# Interface changes in an antibody Fv against a DUF910 family protein

The target is a DUF910 family protein from Lactobacillales.

Target sequence: MRTLYDVQQLLRRFGIYVYVGKRLWDIELMQIELKSLNDEGLIPNETYIAAVLVLKQEHRIEEGKEK

Starting Fv, numbered sequentially along each chain: VH: EVQLVESGGGLVQPGRSLRLSCTASGFTFSSYVMSWVRQAPGKGLEWVAEIYLFKGTIHTEYAESVKGRFTISRDDSKSIVYLQMNSLRTEDTALYYCTRPEIFVTGRVRIYVMIMDVWGKGTTVTVSS VL: DIQMTQSPSSVSASVGDRVTITCRASQSIYLSLNWYQQKPGKAPKLLIYAASSLESGVPSRFSGSGSGTDFTLTISSLQPEDFASYFCQQNFDGARTFGGGTKVEME

Co-folded model of the target and the binder:
Amino acid sequence: MRTLYDVQQLLRRFGIYVYVGKRLWDIELMQIELKSLNDEGLIPNETYIAAVLVLKQEHRIEEGKEK
Amino acid sequence: EVQLVESGGGLVQPGRSLRLSCTASGFTFSSYVMSWVRQAPGKGLEWVAEIYLFKGTIHTEYAESVKGRFTISRDDSKSIVYLQMNSLRTEDTALYYCTRPEIFVTGRVRIYVMIMDVWGKGTTVTVSS
Amino acid sequence: DIQMTQSPSSVSASVGDRVTITCRASQSIYLSLNWYQQKPGKAPKLLIYAASSLESGVPSRFSGSGSGTDFTLTISSLQPEDFASYFCQQNFDGARTFGGGTKVEME
């Protein structure tokens, strides 16, 4: 679990696709869906933590671009 | 009832400035993206600009055709979005719509997309010498 | 910005005809494409979102298909109220670009 693409592929396995068109909004919705999968026991907690760390890093990168 | 009411349109000479306003009611204004879309007479729709608040930070985006000349802003206390149009050109002549994008999700396969749910009636800007 | 190429620019048709409108994106937008109807003097109205999902209250004679770069709106049997302009819109990238529009006119 290293990239935004890896997180997207994980969510796709559960039929979850996020195309809102604002990168920061897409990241937020992905975090919400990941939390739901983890809370339901559908993914390992370690996988959830790794995916959230990727999304938090992508969020910081995107904030640096939007000024 | 959700409503968007545009104002501030008029006839102006090229090179001049005009400020459009859009007053919103019937929803929690600060939670939404607000957008401007224009339509030249007899022509198609053109997305112009949008503004939103995300985690305490204001974000703006502009169409390439208006970047550097137009500025979108908002006053959440008054539920108003503005479009400041500087260095106006004849090509900017259009009916200007205020719109409210909304996130929709499909039911079975969860596909998140954004649609333009609510539109105002528009305000006309004519740029002519 | 993602360019949306819509065709045809106009079509003359009669009540009962099947009408097909296409949009092509300059890059993959996956399923992030919406279709709007606009009647003269009115603001656009959403017909279809996420390429193929019908908005509430839209008649079943309207359908959408496609993914990636190529998308189609179909009206299976044109009704008098369907004479209007139709626009596709991508929402994949921050700029929410529209296609150039298709005017459906009575023959």
């Amino acid at each position: 679990m290293r990239t935004l693409y890896d997180v997207q592929q994980l969510l796709r396995r559960f039929g979850i696709y996020v195309y809102v068109g604002k990168r920061l909004w897409d990241i937020e919705l992905m975090q919400i869906e990941l939390k739901s999968l983890n809370d339901e026991g559908l993914i390992p907690n370690e996988t959830y933590i790794a995916a959230v760390l990727v999304l938090k890093q992508e969020h910081r990168i995107e904030e640096g671009k939007e000024k | 009832e959700v409503q968007l009411v545009e104002s501030g349109g008029g006839l102006v000479q090229p090179g001049r400035s005009l400020r459009l306003s859009c007053t919103a009611s019937g929803f929690t204004f600060s939670s939404y993206v607000m957008s401007w879309v224009r339509q030249a007479p007899g022509k198609g729709l053109e997305w112009v600009a949008e503004i939103y608040l995300f985690k305490g930070t204001i974000h703006t985006e502009y169409a390439e055709s208006v970047k550097g000349r137009f500025t979108i802003s908002r006053d959440d206390s008054k539920s108003i979005v503005y479009l400041q149009m500087n260095s106006l050109r004849t090509e900017d002549t259009a009916l200007y719509y205020c719109t409210r994008p909304e996130i929709f999700v499909t039911g079975r396969v969860r596909i998140y997309v954004m649609i333009m749910d609510v539109w105002g009636k528009g305000t006309t800007v004519t740029v002519s010498s | 910005d993602i360019q949306m190429t819509q065709s045809p620019s106009s079509v003359s048709a009669s009540v009962g005809d099947r009408v097909t409108i296409t949009c092509r994106a300059s890059q993959s937008i996956y399923l992030s494409l919406n279709w709007y109807q606009q009647k003269p003097g009115k603001a656009p109205k959403l017909l279809i979102y996420a390429a193929s999902s019908l908005e509430s209250g839209v008649p079943s004679r309207f359908s959408g298909s496609g993914s990636g770069t190529d998308f189609t709106l179909t009206i299976s049997s044109l009704q008098p109220e369907d004479f209007a302009s139709y626009f596709c819109q991508q929402n994949f990238d921050g700029a929410r670009t529209f296609g150039g529009g298709t005017k459906v006119e009575m023959e």

All structures and binding outcomes here are computed predictions, not laboratory measurements.

## Light R96→S

If the starting Fv is changed by light R96→S, it is predicted to bind far more strongly. The arginine hydrogen-bonds to the backbone of target V20 but holds a positive charge beside target K22. Serine makes no steady contact, and K22 now packs against heavy V33 and M114. Relief of charge repulsion probably outweighs the losses, which include the heavy E61 salt bridge to K22 and the light N91 backbone bond to target G21. This candidate becomes the template, the design on which further changes are made.

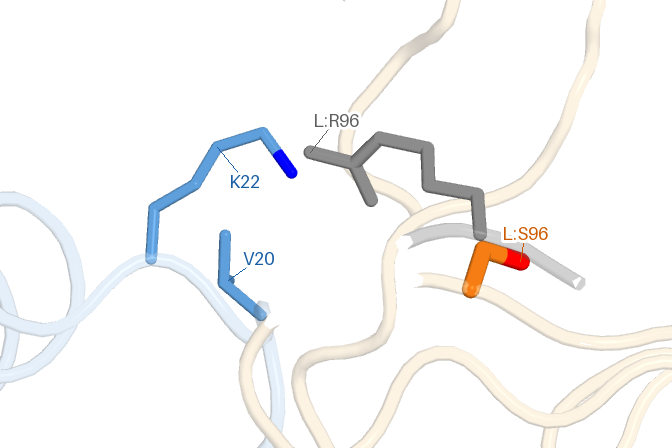
Light R96→S near target V20 and K22, with the old side chain gray, the new one orange and target residues blue. The close-ups each come from a single predicted structure, whose polar contacts are dashed; some don't hold up in repeat predictions, and the text doesn't count them.

## Light G94→N

Light G94→N leaves predicted binding about where it was. Both residues form a backbone hydrogen bond with target G21, and the added side chain finds no partner. The template keeps glycine.

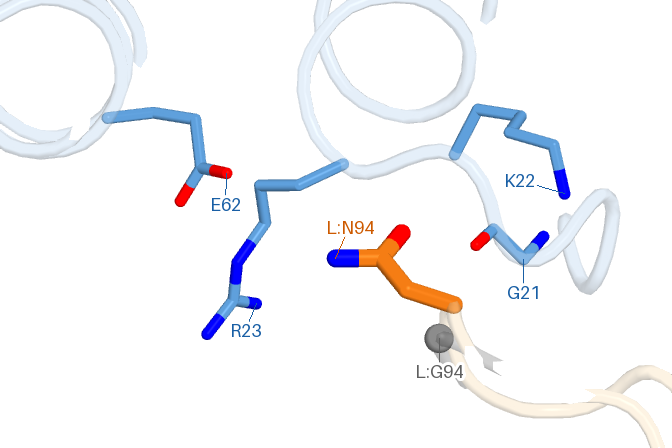
Light G94→N with target G21, K22, R23 and E62.

## Heavy R110→Y and light Y30→I

Swap in heavy R110→Y and light Y30→I, and the Fv ends up a far weaker predicted binder. Heavy 110 keeps its backbone bonds to target G15 and Y17 but loses its salt bridge to E33 and its packing against I16. Light 30 still touches target Y19, whereas heavy I111 no longer does. This candidate alone cannot apportion the loss, and neither change is kept.

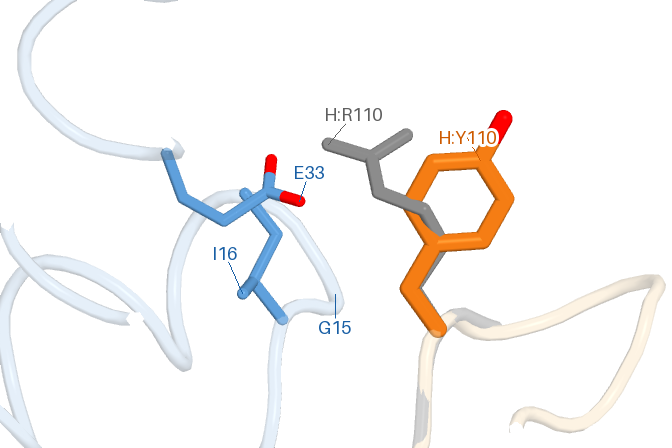
Heavy R110→Y with target G15, I16 and E33.

## Heavy R110→H

With heavy R110→H installed, the Fv is expected to be a roughly equivalent binder. Histidine preserves the backbone bonds and the contact with target I16. A hydrogen bond to target E33 replaces the salt bridge and apparently serves about as well. The template keeps arginine.

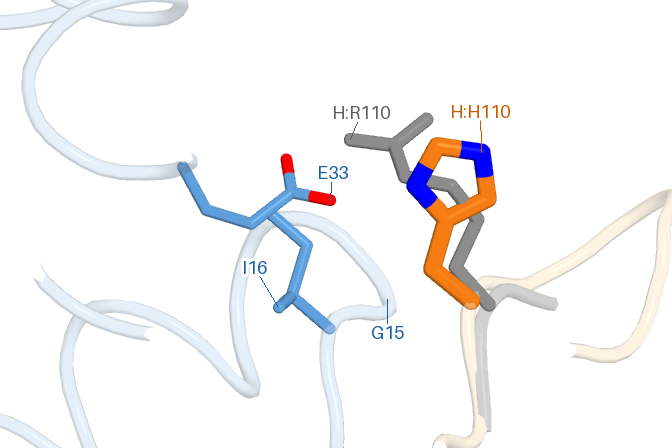
Heavy R110→H with target G15, I16 and E33.

## Heavy R110→Y

If the template receives heavy R110→Y alone, it is predicted to bind less strongly. Tyrosine retains the backbone bonds and packing against target I16 but, unlike arginine or histidine, does not engage target E33, which probably explains the drop. The larger loss in the paired candidate suggests that light Y30→I adds a cost there. The template stands.

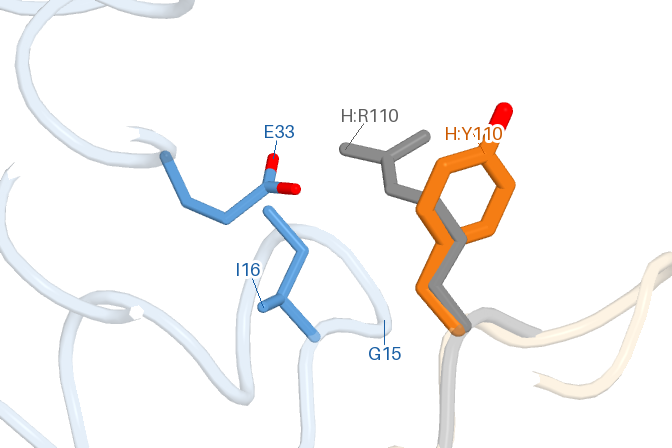
Heavy R110→Y with target G15, I16 and E33.

## Heavy F54→Y and heavy E102→V

Heavy F54→Y together with heavy E102→V improves predicted binding. The ring at heavy 54 still lies against target L24, W25 and E28, while the new hydroxyl allows hydrogen bonds to target E28 and H59. Light Y30 also gains contact with target R12. Heavy 102 has no steady target contact before or after. The added bonds are a plausible cause, but neither change is tested alone. Both enter the template.

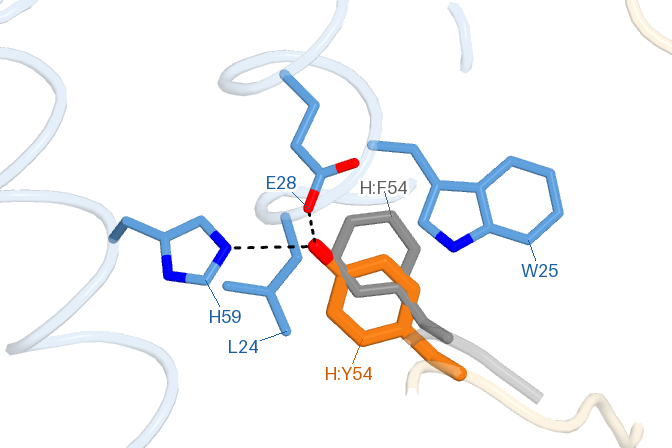
Heavy F54→Y with target L24, W25, E28 and H59.

## Light S32→W

Swap in light S32→W, and modelled binding ends up far weaker. Tryptophan keeps serine's packing and hydrogen bond with target Y19 and also reaches Y17. However, heavy I111 loses its packing against Y19, heavy Y112 its backbone bond to Y19, and heavy M114 its contact with target V20. The bulky ring seems to crowd CDR-H3 away from the target. Serine stays.

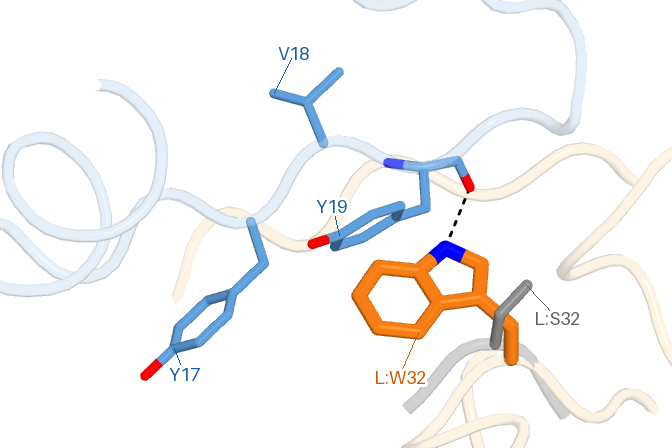
Light S32→W with target Y17, V18 and Y19.

## Light F92→Y

With light F92→Y installed, the Fv is predicted to bind about equally well. Either ring rests against target Y19, and the hydroxyl adds no bond. Elsewhere, light Y30 loses contact with target R12. The template is unchanged.

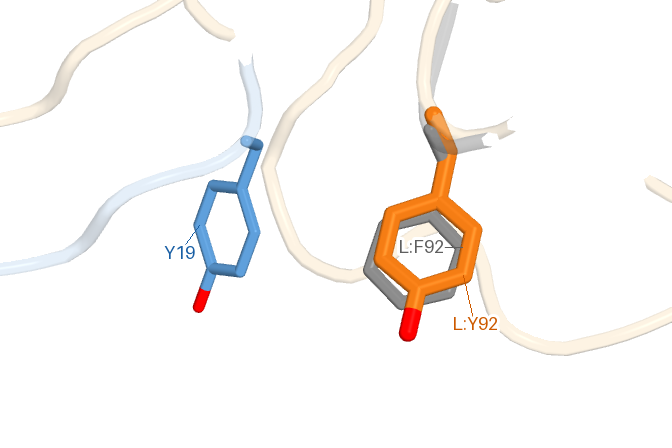
Light F92→Y with target Y19.

## Light Y30→E

If the template is changed by light Y30→E, it is expected to bind more strongly. In CDR-L1, tyrosine simply packs against target R12 and Y19. Glutamate forms a salt bridge with R12 and a hydrogen bond with Y19 while still lying against it. Heavy V113 also gains contact with Y19, although light S32 loses its bond to that residue's backbone. Better charge and polar pairing probably account for the gain, and the change is carried forward.

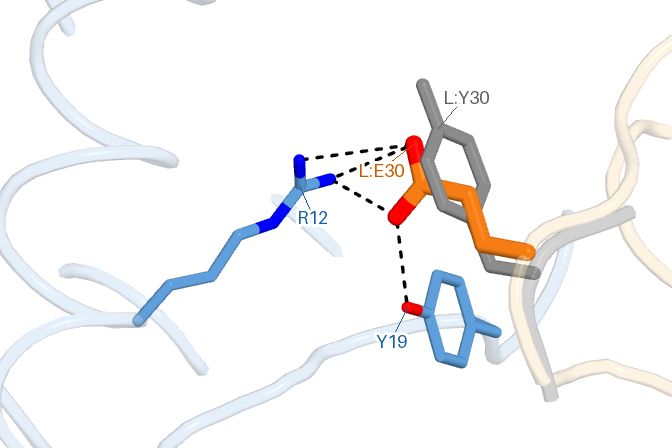
Light Y30→E with target R12 and Y19.

## Light D93→E

Light D93→E does not appreciably move predicted binding. Aspartate only grazes target G21, and glutamate has no lasting contact. The neighbouring light G94 loses its backbone bond to G21 at no evident cost. The template keeps aspartate.

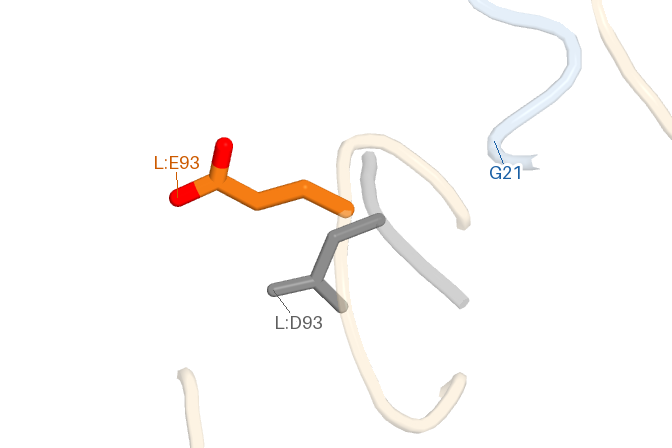
Light D93→E with target G21.

## Heavy K55→Y

Swap in heavy K55→Y, and the Fv is modelled to bind much like the template. This CDR-H2 position trades a salt bridge with target E28 for packing against it, suggesting that the charge pair is replaceable. The change is not adopted.

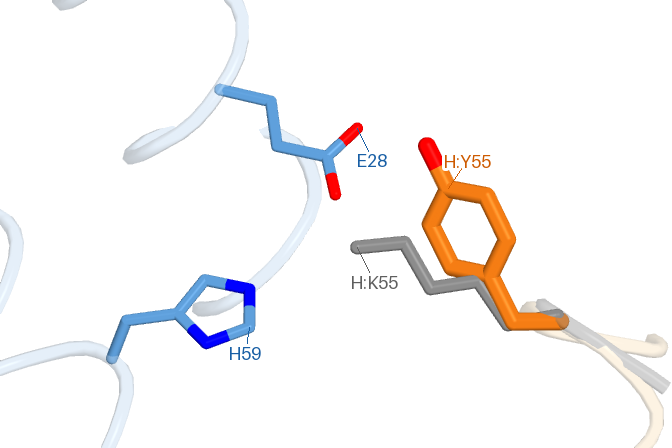
Heavy K55→Y with target E28 and H59.

## Light F92→V

With light F92→V installed, predicted binding is about equivalent. The ring's contact with target Y19 disappears, and valine only brushes target G21. Several other binder residues surround Y19, which may make this ring dispensable. The template keeps phenylalanine.

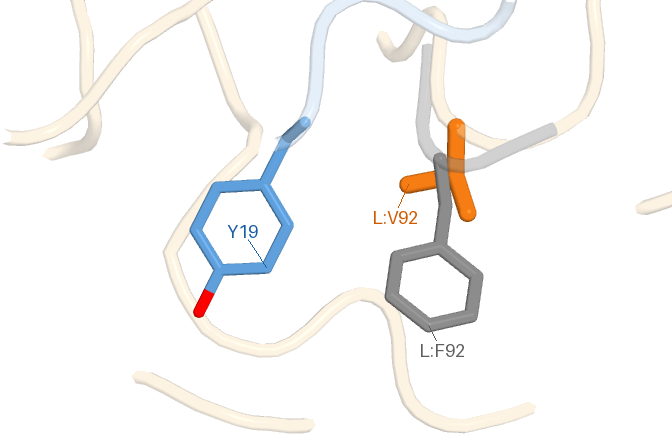
Light F92→V with target Y19.

## Heavy R110→E

If the template receives heavy R110→E, it is predicted to bind far less strongly. The backbone bonds to target G15 and Y17 persist, but the salt bridge with target E33 gives way to two neighbouring negative charges. Repulsion is the likely cause, consistent with the preference here for side chains that bond to E33. Arginine stays.

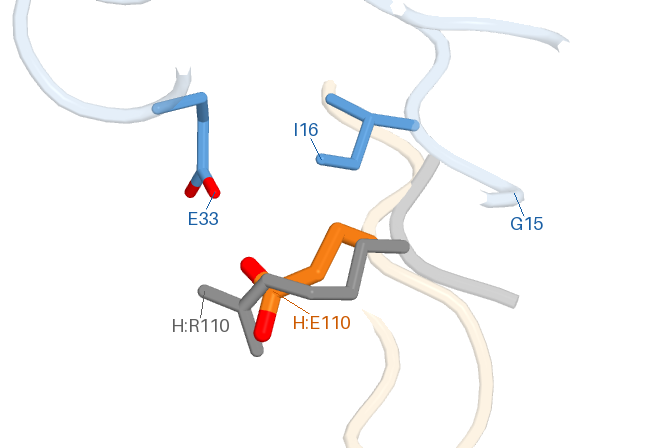
Heavy R110→E with target G15, I16 and E33.

## Light D93→G

Light D93→G leaves computed binding essentially level. As with glutamate, the faint contact with target G21 and the light G94 backbone bond both vanish, so this side chain appears to matter little. The template is retained.

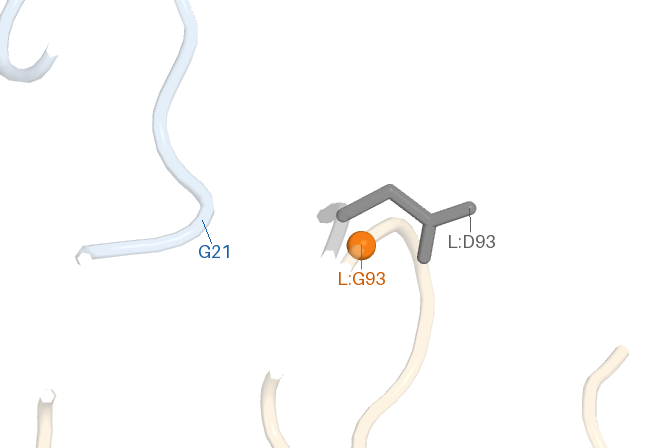
Light D93→G with target G21.

## Light S96→Y

Swap in light S96→Y, and the Fv ends up a stronger predicted binder. Serine has no steady contact, tyrosine only just reaches target K22, and light G94 loses its backbone bond to target G21. These contacts do not explain the gain, though the result suggests that arginine's drawback here is charge rather than size. The change joins the template.

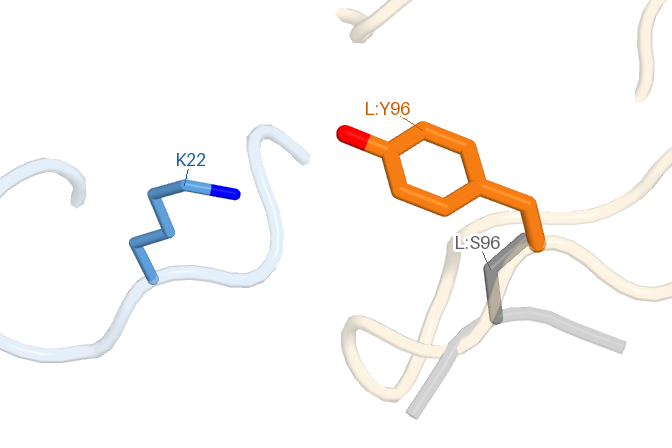
Light S96→Y with target K22.

## Heavy F54→Y and E102→V with light Y30→E and R96→Y

The best design combines these changes. Its interface is modelled with confidence, and it is predicted to bind far more strongly than the starting Fv.

Final sequence: VH: EVQLVESGGGLVQPGRSLRLSCTASGFTFSSYVMSWVRQAPGKGLEWVAEIYLYKGTIHTEYAESVKGRFTISRDDSKSIVYLQMNSLRTEDTALYYCTRPVIFVTGRVRIYVMIMDVWGKGTTVTVSS VL: DIQMTQSPSSVSASVGDRVTITCRASQSIELSLNWYQQKPGKAPKLLIYAASSLESGVPSRFSGSGSGTDFTLTISSLQPEDFASYFCQQNFDGAYTFGGGTKVEME

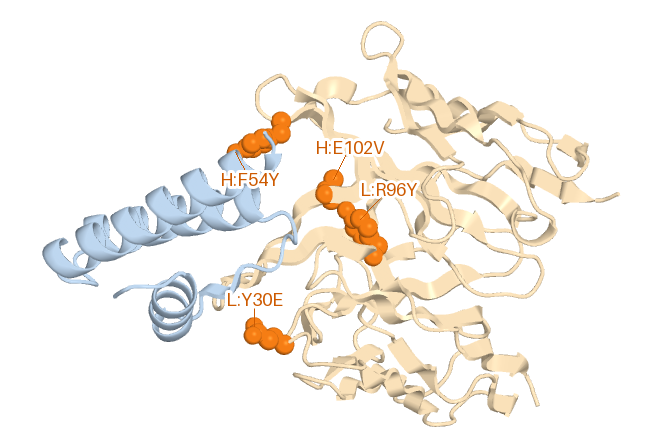
The final complex, with the target pale blue, the Fv pale orange and side chains that differ from the start as orange spheres.

The predictions favor a binder whose CDR-H3 pairs backbone to backbone with target G15, Y17 and Y19 through heavy R110 and Y112. Heavy 110 does best with a side chain that bonds to target E33, such as arginine or histidine. Heavy V33, Y52, I103 and M114 provide hydrophobic packing against target W25, and heavy E50 pairs with target K22, although none of these positions is varied.

They also favor glutamate at light 30, facing target R12 and Y19, and an uncharged residue at light 96, where tyrosine is the best tried. Tyrosine at heavy 54, bonding to target E28 and H59, is favored in combination with valine at heavy 102. Heavy 55 and light 92 to 94 tolerate the changes tried without benefit. The predictions argue against positive charge at light 96 beside target K22, tyrosine or especially glutamate at heavy 110, and a bulky residue at light 32 that disturbs CDR-H3.